The target was a DNA-binding MarR family transcriptional regulator from Pseudorhizobium flavum.

Target sequence: MPDDVRISGPVMLVLSALGATRNGICGNEILLTTGLDSGSLDPVLTQLERDGWVESDWEDIDPSELERPKRRLYALSDLGRSKTEQLLANLFQFAG

Starting antibody Fv, numbered sequentially along each chain: VH: EVKLVESGGDLVKPGGSLKLSCAASGFDFDLSYMSWVRQTPDKRLEWVATINPDGSYTYYPDSVKGRFTISRDNAKNTLYLQIDSLKSEDTAIYFCARILGIVSFDYWGQGTSVTVSS VL: DIVMTQSPATLSVTPGDRVSLSCRASQTVGDYLHWYQQKSHESPRLLIKFADTLDSGIPSRFSGSGSGSDFTLSINSVEPEDVGVYYCQNSYNGRFTFGGGTKLEIK

Folding the sequences together gives this model.
Amino acid sequence: MPDDVRISGPVMLVLSALGATRNGICGNEILLTTGLDSGSLDPVLTQLERDGWVESDWEDIDPSELERPKRRLYALSDLGRSKTEQLLANLFQFAG
Amino acid sequence: EVKLVESGGDLVKPGGSLKLSCAASGFDFDLSYMSWVRQTPDKRLEWVATINPDGSYTYYPDSVKGRFTISRDNAKNTLYLQIDSLKSEDTAIYFCARILGIVSFDYWGQGTSVTVSS
Amino acid sequence: DIVMTQSPATLSVTPGDRVSLSCRASQTVGDYLHWYQQKSHESPRLLIKFADTLDSGIPSRFSGSGSGSDFTLSINSVEPEDVGVYYCQNSYNGRFTFGGGTKLEIK
């Protein structure tokens, strides 16, 4: 169970952005989706990764074909998706 | 990119029924919480229904509970609102909206107009 | 339900003015307070999430502040395109309630 400090607005925004897609997304895409700055985003991602809610890995793409370096992609783990759904359900008090 | 298009609004008599539709595109609809929000003629906004991604849970304010039914067809990327026992206070523009993490409505359709008049 | 009260109902200003719009909740909502702009004949547009976080693409002249039960939307230099109605919305307990709106007009 996350404590109160982990359910701040920034944490909810990051969980929401990651929960809206099946594919991993890079840090810049998370910034654009959430409206957070990097100073707010980086601690949240670090903590969520430590807690096992978020996983990350490098793009599986040849950089020479992309004309740019590989990006770090973030996604909710299976645990993270389950926990996020529990948080959202609790906000409504009754799920049925 | 993200696009929500409502349809099905009409002029109906009190006691009647109506079904609204919302066609969604440009995002993973089956991962999103979706809502209906209405705007009454006095410009007030009122949330009226929310549905979770797989449709297993639905949520309503007391003002419409029992008369409104939100549903979704994820194969068709379509959200629905069934409105029964229509009352004059249901007269409004009905918006389909996506919820960012079930806290704020980040995309809205153009709305469809429902008028309840005898 | 949590009642959201906005003031003033109408605000008439000159381009370049700094303005502040008030939103008060009938009980604490923490930072679960969001702001929308609705221009004439358009759908609402999300401006600010969680009291102070601008949505992507929103001009930096907009800012939000407050927590608990008292919140403010500020526009530090109003532009003619900012004309419209501004709504606050709480999401504290999964029941979304909106304020009555503040209409912003240019003189």

All structures and binding changes described here were predicted by computation, and none was checked by experiment.

## Mutant 1: CDR-L2

The predicted effect of VL Phe50→Tyr/Asp55→Ser was negative, so the starting design remained the running best. VL Phe50 had rested against target Gly9, Met12 and Leu13, whereas tyrosine lost Met12. Its hydroxyl may have suited this nonpolar helix surface poorly, although serine also gave up the faint contact of VL Asp55 with target Thr33.

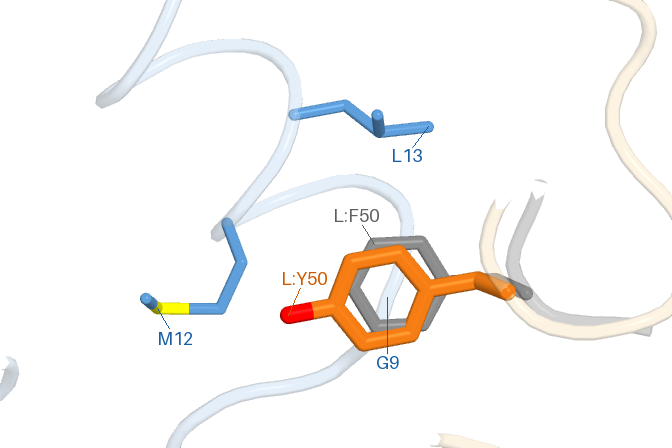
VL Phe50→Tyr beside target Gly9, Met12 and Leu13, with the old side chain gray, the new one orange and target residues blue. These views use one predicted model apiece and draw its polar contacts as dashes; the description keeps to bonds found in a majority of the models.

## Mutant 2: CDR-H2

VH Tyr57→Gly had an essentially neutral predicted effect and was not kept. The tyrosine had only grazed target Gly96, and glycine made no lasting contact, suggesting that the ring contributed little. A hydrogen bond between VH Tyr33 and target Glu85 also disappeared without evident cost.

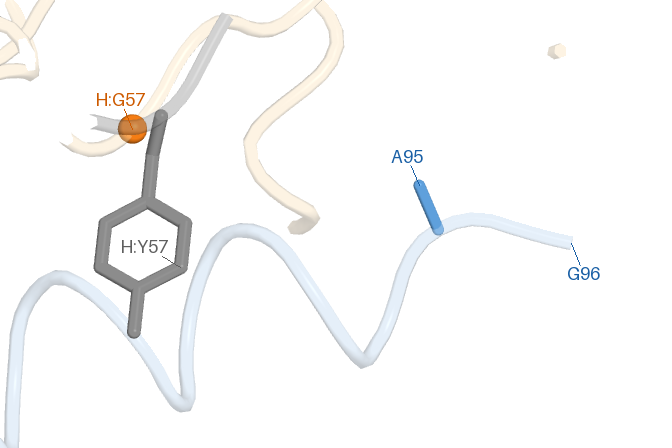
VH Tyr57→Gly near target Ala95 and Gly96.

## Mutant 3: Replacements in both chains

Combining VH Leu31→Phe/Gly101→Tyr with VL Asp31→Glu/Lys49→Asn was predicted to be about neutral, leaving the running best unchanged. VH Phe31 extended the leucine's contacts to target Arg81. VH Tyr101 traded a backbone hydrogen bond to target Ser16 for packing against Ser16, Gly19, Thr84 and Leu88. VL Glu31 remained peripheral, while VL Asn49 lacked the lysine's hydrogen bonds to the target backbone at Thr33 and Thr34. Gains and losses may have cancelled.

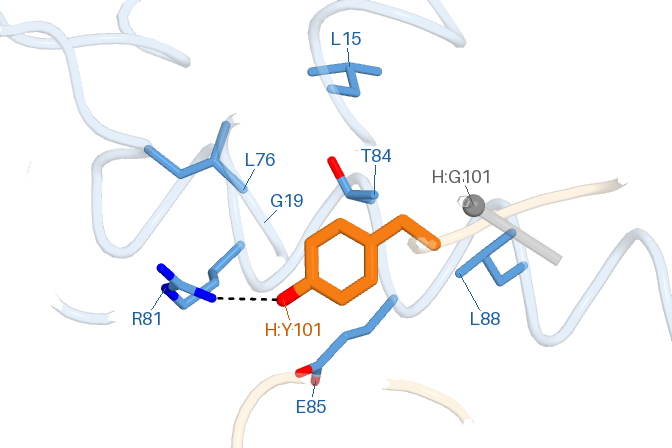
VH Gly101→Tyr among target residues including Gly19, Thr84 and Leu88.

## Mutant 4: CDR-L2

For VL Thr53→Ile, the predicted effect was positive, and this mutant became the running best. Threonine had touched target Leu13 and Gly35; isoleucine also reached Pro10 and Leu36. Both residues are β-branched, but isoleucine is longer and has no hydroxyl, which probably made it a better match for this hydrophobic patch.

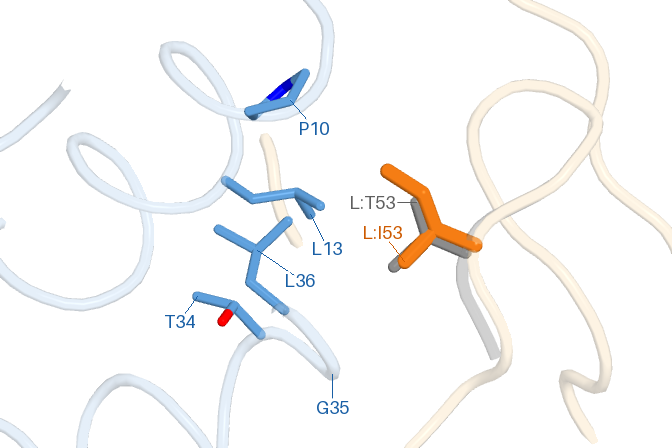
VL Thr53→Ile with target Pro10, Leu13, Gly35 and Leu36.

## Mutant 5: The VH loops and CDR-L2

A negative effect was predicted for VH Asp28→Pro/Tyr59→Met/Leu100→Pro with VL Ile53→Gln, and the mutant was discarded. The antibody shifted on the target, and both VH Asp28 and VH Asp30 lost salt bridges to target Arg22. VH Pro28 now met target Leu32, and VH Met59 still lay against target Phe92. However, VH Pro100 loosened the contact with target Leu13, and the polar VL Gln53 merely brushed target Pro10. No single replacement could be blamed.

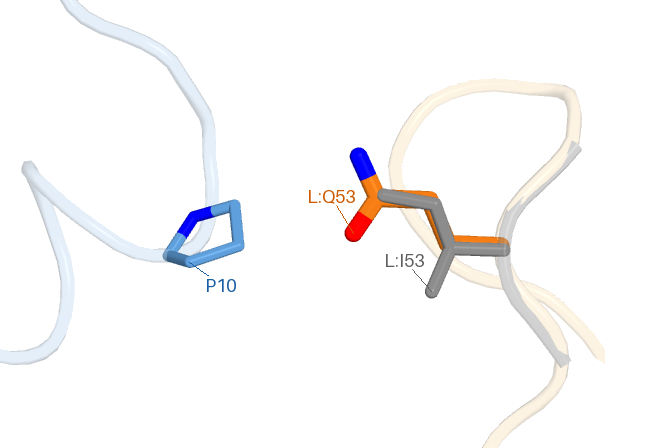
VL Ile53→Gln near target Pro10, with the old binder laid onto the new pose.

## Mutant 6: CDR-H3

VH Leu100→Phe/Ile102→Gly gave a positive predicted effect and was adopted as the running best. Where leucine had contacted target Leu13, the broader phenylalanine also covered Ser16, Ala17 and Thr33. Glycine surrendered most of the isoleucine's packing on target Leu88 and Leu91, but VL Gly94 gained a backbone hydrogen bond with Leu91. The ring may have filled its site better, or glycine may have let neighbouring loops settle closer; the two were not tested separately.

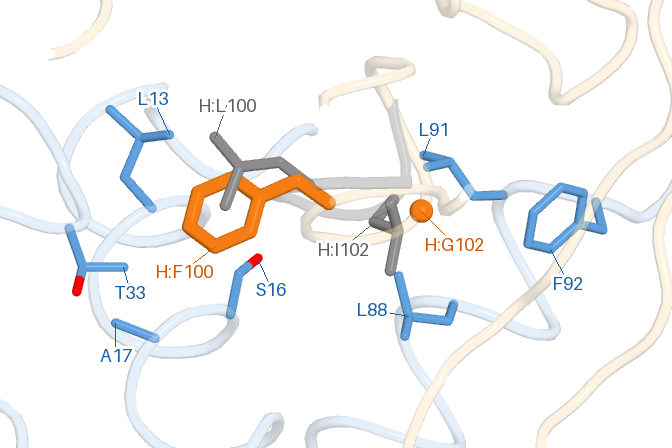
VH Leu100→Phe/Ile102→Gly with target Leu13, Ser16, Ala17, Thr33, Leu88, Leu91 and Phe92.

## Mutant 7: CDR-H1 and CDR-L1

Pairing VH Tyr33→Pro with VL Tyr32→Ala had a negative predicted effect, so mutant 6 stood. VH Tyr33 had packed against target Leu88 and Phe92. VL Tyr32 had contacted target Arg6 and Leu91 and hydrogen-bonded to the backbone of Ile7. Neither small substitute held any steady contact, suggesting that at least one of these rings was needed.

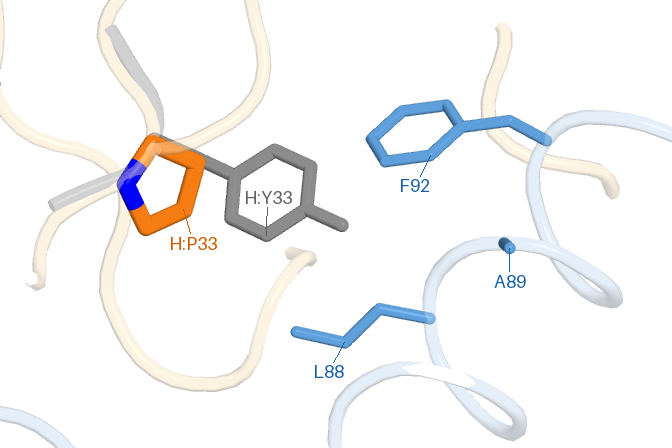
VH Tyr33→Pro beside target Leu88, Ala89 and Phe92.

## Mutant 8: CDR-H1 and CDR-H2

With VH Ser32→Tyr/Pro53→Lys, the predicted effect was positive, and both replacements entered the running best. Neither original residue had made a stable contact. Tyrosine now lay against target Ala20, lysine just reached target Gly19 and Glu85, and VH Tyr33 regained its hydrogen bond to Glu85. Added packing and a positive charge near the glutamate could each have helped.

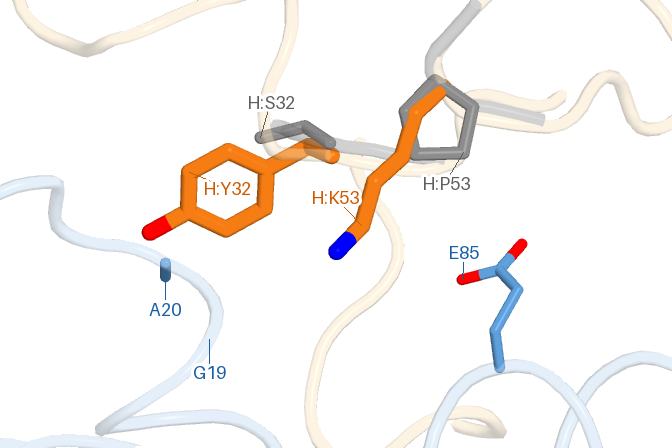
VH Ser32→Tyr/Pro53→Lys with target Gly19, Ala20 and Glu85.

## Mutant 9: CDR-H2 and CDR-L2

VH Asn52→Ala together with VL Ile53→Gly was strongly negative in predicted effect and was dropped. VH position 52 had no steady contact before or after. VL Gly53, however, vacated the patch formed by target Pro10, Leu13, Gly35 and Leu36, and nearby hydrogen bonds from VL Lys49 and Ser56 were lost. Given mutant 4, removing the isoleucine was the likelier cause.

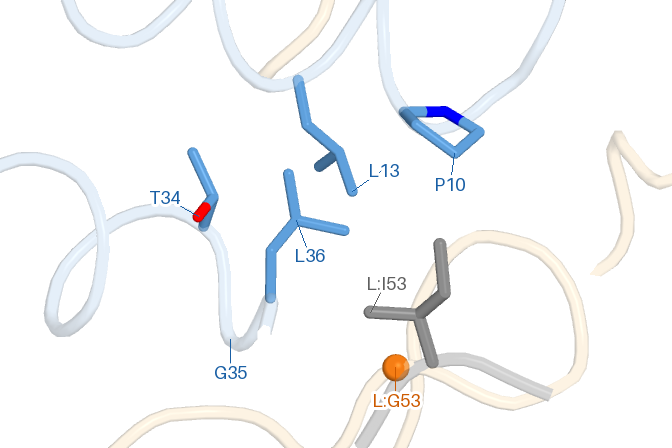
VL Ile53→Gly beside target Pro10, Leu13, Gly35 and Leu36.

## Mutant 10: CDR-H3

The single replacement VH Gly101→Glu had a large negative predicted effect and was not retained. Glutamate pressed against target Ser16 without the backbone hydrogen bond that glycine had made. Since mutant 3 had accommodated tyrosine here, bulk alone seemed an insufficient explanation. Shielding a carboxylate from water near target Met12 and Leu13 was a more plausible cost.

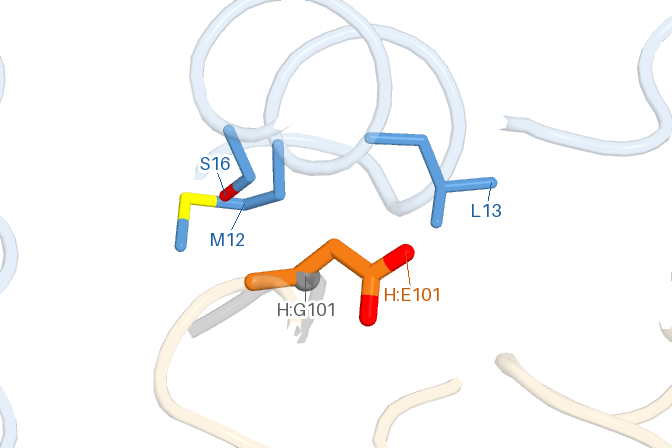
VH Gly101→Glu with target Met12, Leu13 and Ser16.

## Mutant 11: CDR-H1

VH Tyr33→Trp was predicted to make little difference, and mutant 8 remained the running best. Tryptophan preserved the hydrogen bond to target Glu85 and the packing on Leu88 and Phe92, and also touched Ala89. Either aromatic residue apparently served, as each offers a flat face and a hydrogen-bond donor.

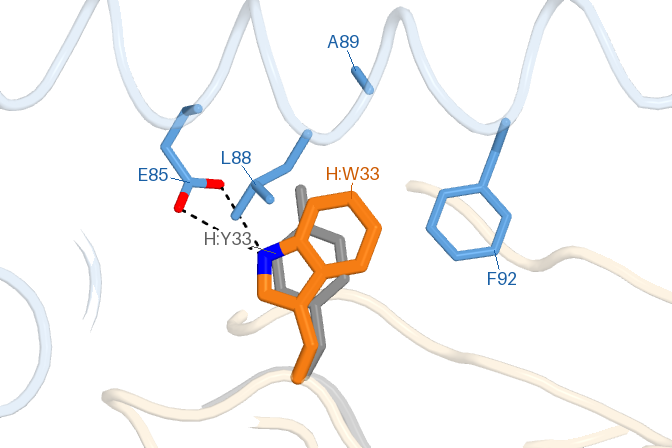
VH Tyr33→Trp with target Glu85, Leu88, Ala89 and Phe92.

## Mutant 12: CDR-H3 and CDR-L2

The predicted effect was negative for VH Phe100→Leu with VL Phe50→Thr, and neither was carried forward. Leucine kept target Leu13 but withdrew from Ser16, Ala17 and Thr33. Threonine lost target Met12, as tyrosine had in mutant 1. Thinner coverage of this target helix probably explained the result, though either replacement could have dominated.

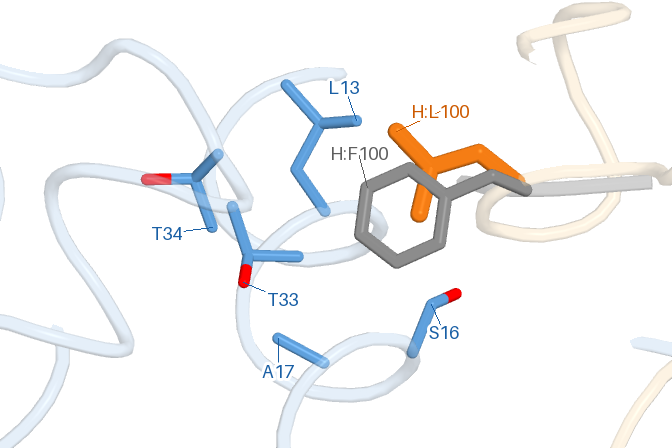
VH Phe100→Leu beside target Leu13, Ser16, Ala17 and Thr33.

## Mutant 13: CDR-L3

VL Phe96→Leu produced no appreciable predicted effect, so the running best stayed as it was. Leucine only skimmed target Phe92, against which the original ring had packed. An aromatic partner at this position therefore seemed dispensable.

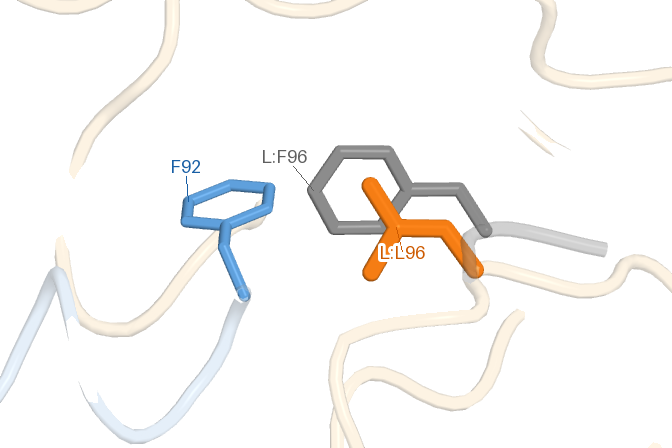
VL Phe96→Leu next to target Phe92.

## Mutant 14: Replacements in both chains

For VH Tyr59→Trp/Gly101→Asp with VL Asp31→Gln/Phe50→Ser, the predicted effect was strongly negative, and the mutant was set aside. VH Trp59 stayed on target Phe92 and added a hydrogen bond to its backbone, while VL Gln31 lost a marginal contact with target Gly9. VH Asp101 lay against target Leu13, without glycine's hydrogen bond to Ser16, and VL Ser50 abandoned target Met12 and Leu13. These last two changes echoed mutants 10 and 12 and were the likeliest causes.

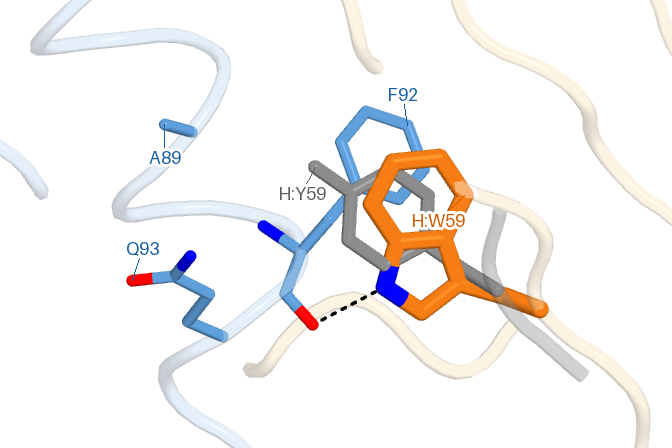
VH Tyr59→Trp with target Ala89, Phe92 and Gln93.

## Mutant 15: CDR-H1 and the VL loops

VH Tyr33→Trp with VL Gly30→Asp/Arg95→Tyr/Phe96→Leu had a positive predicted effect and became the running best. VH Trp33 again reached target Ala89, and VL Leu96 packed against target Phe92, now joined by VH Trp47 and Val103. At previously unengaged positions, VL Asp30 lightly touched the oppositely charged target Arg6, and VL Tyr95 met target Ala95. Because the tryptophan and leucine had each been neutral alone, the gain presumably came from the other replacements or from the combination.

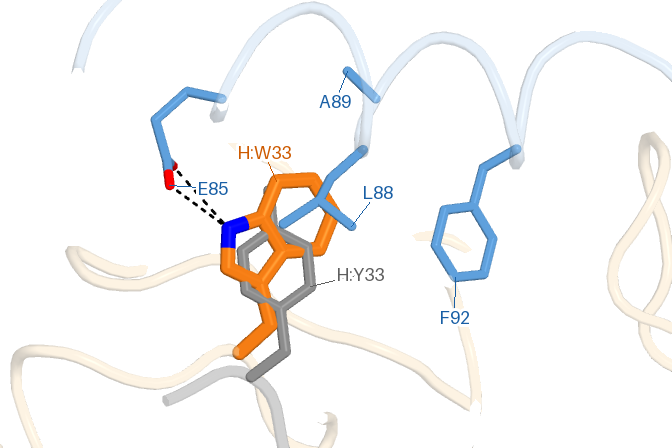
VH Tyr33→Trp with target Glu85, Leu88, Ala89 and Phe92.

## What the predictions favored

Mutant 15 was the best design overall, with a confidently modelled interface and far better predicted binding than the start. It carried the replacements from mutants 4, 6, 8 and 15.

Final sequence: VH: EVKLVESGGDLVKPGGSLKLSCAASGFDFDLYWMSWVRQTPDKRLEWVATINKDGSYTYYPDSVKGRFTISRDNAKNTLYLQIDSLKSEDTAIYFCARIFGGVSFDYWGQGTSVTVSS VL: DIVMTQSPATLSVTPGDRVSLSCRASQTVDDYLHWYQQKSHESPRLLIKFADILDSGIPSRFSGSGSGSDFTLSINSVEPEDVGVYYCQNSYNGYLTFGGGTKLEIK

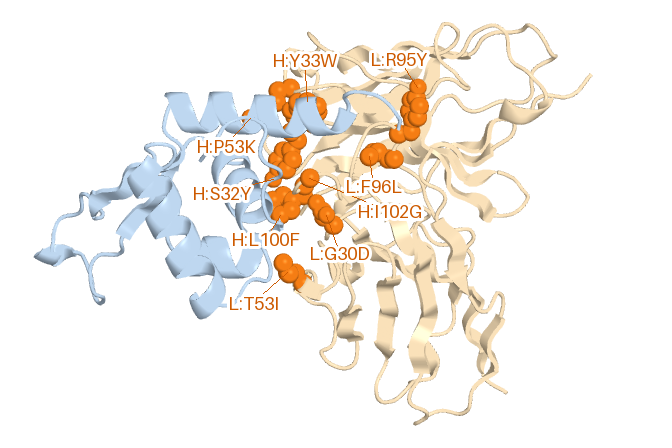
The final complex, with the target pale blue, the binder pale orange and side chains that differ from the start as orange spheres.

The predictions favored hydrophobic coverage of two target surfaces. Around target Leu13, this meant isoleucine at VL position 53, the best-supported single gain, with phenylalanine at VL 50 and VH 100. Around target Leu88 and Phe92, it meant tyrosine or tryptophan at VH 33, supported by VH Tyr59 and either phenylalanine or leucine at VL 96.

At the edges, the best design paired VH Asp30 with target Arg22 and VH Lys53 with target Glu85, while VH Tyr32 covered target Ala20 and VL Tyr32 bonded to the target backbone at Ile7. Glycine at VH 101 preserved the backbone hydrogen bond to target Ser16.

The clearest feature to avoid was an acidic residue at VH 101. The predictions also disfavored small or polar replacements at VL 50 and 53, and the joint removal of the rings at VH 33 and VL 32, although that evidence came mostly from combined replacements.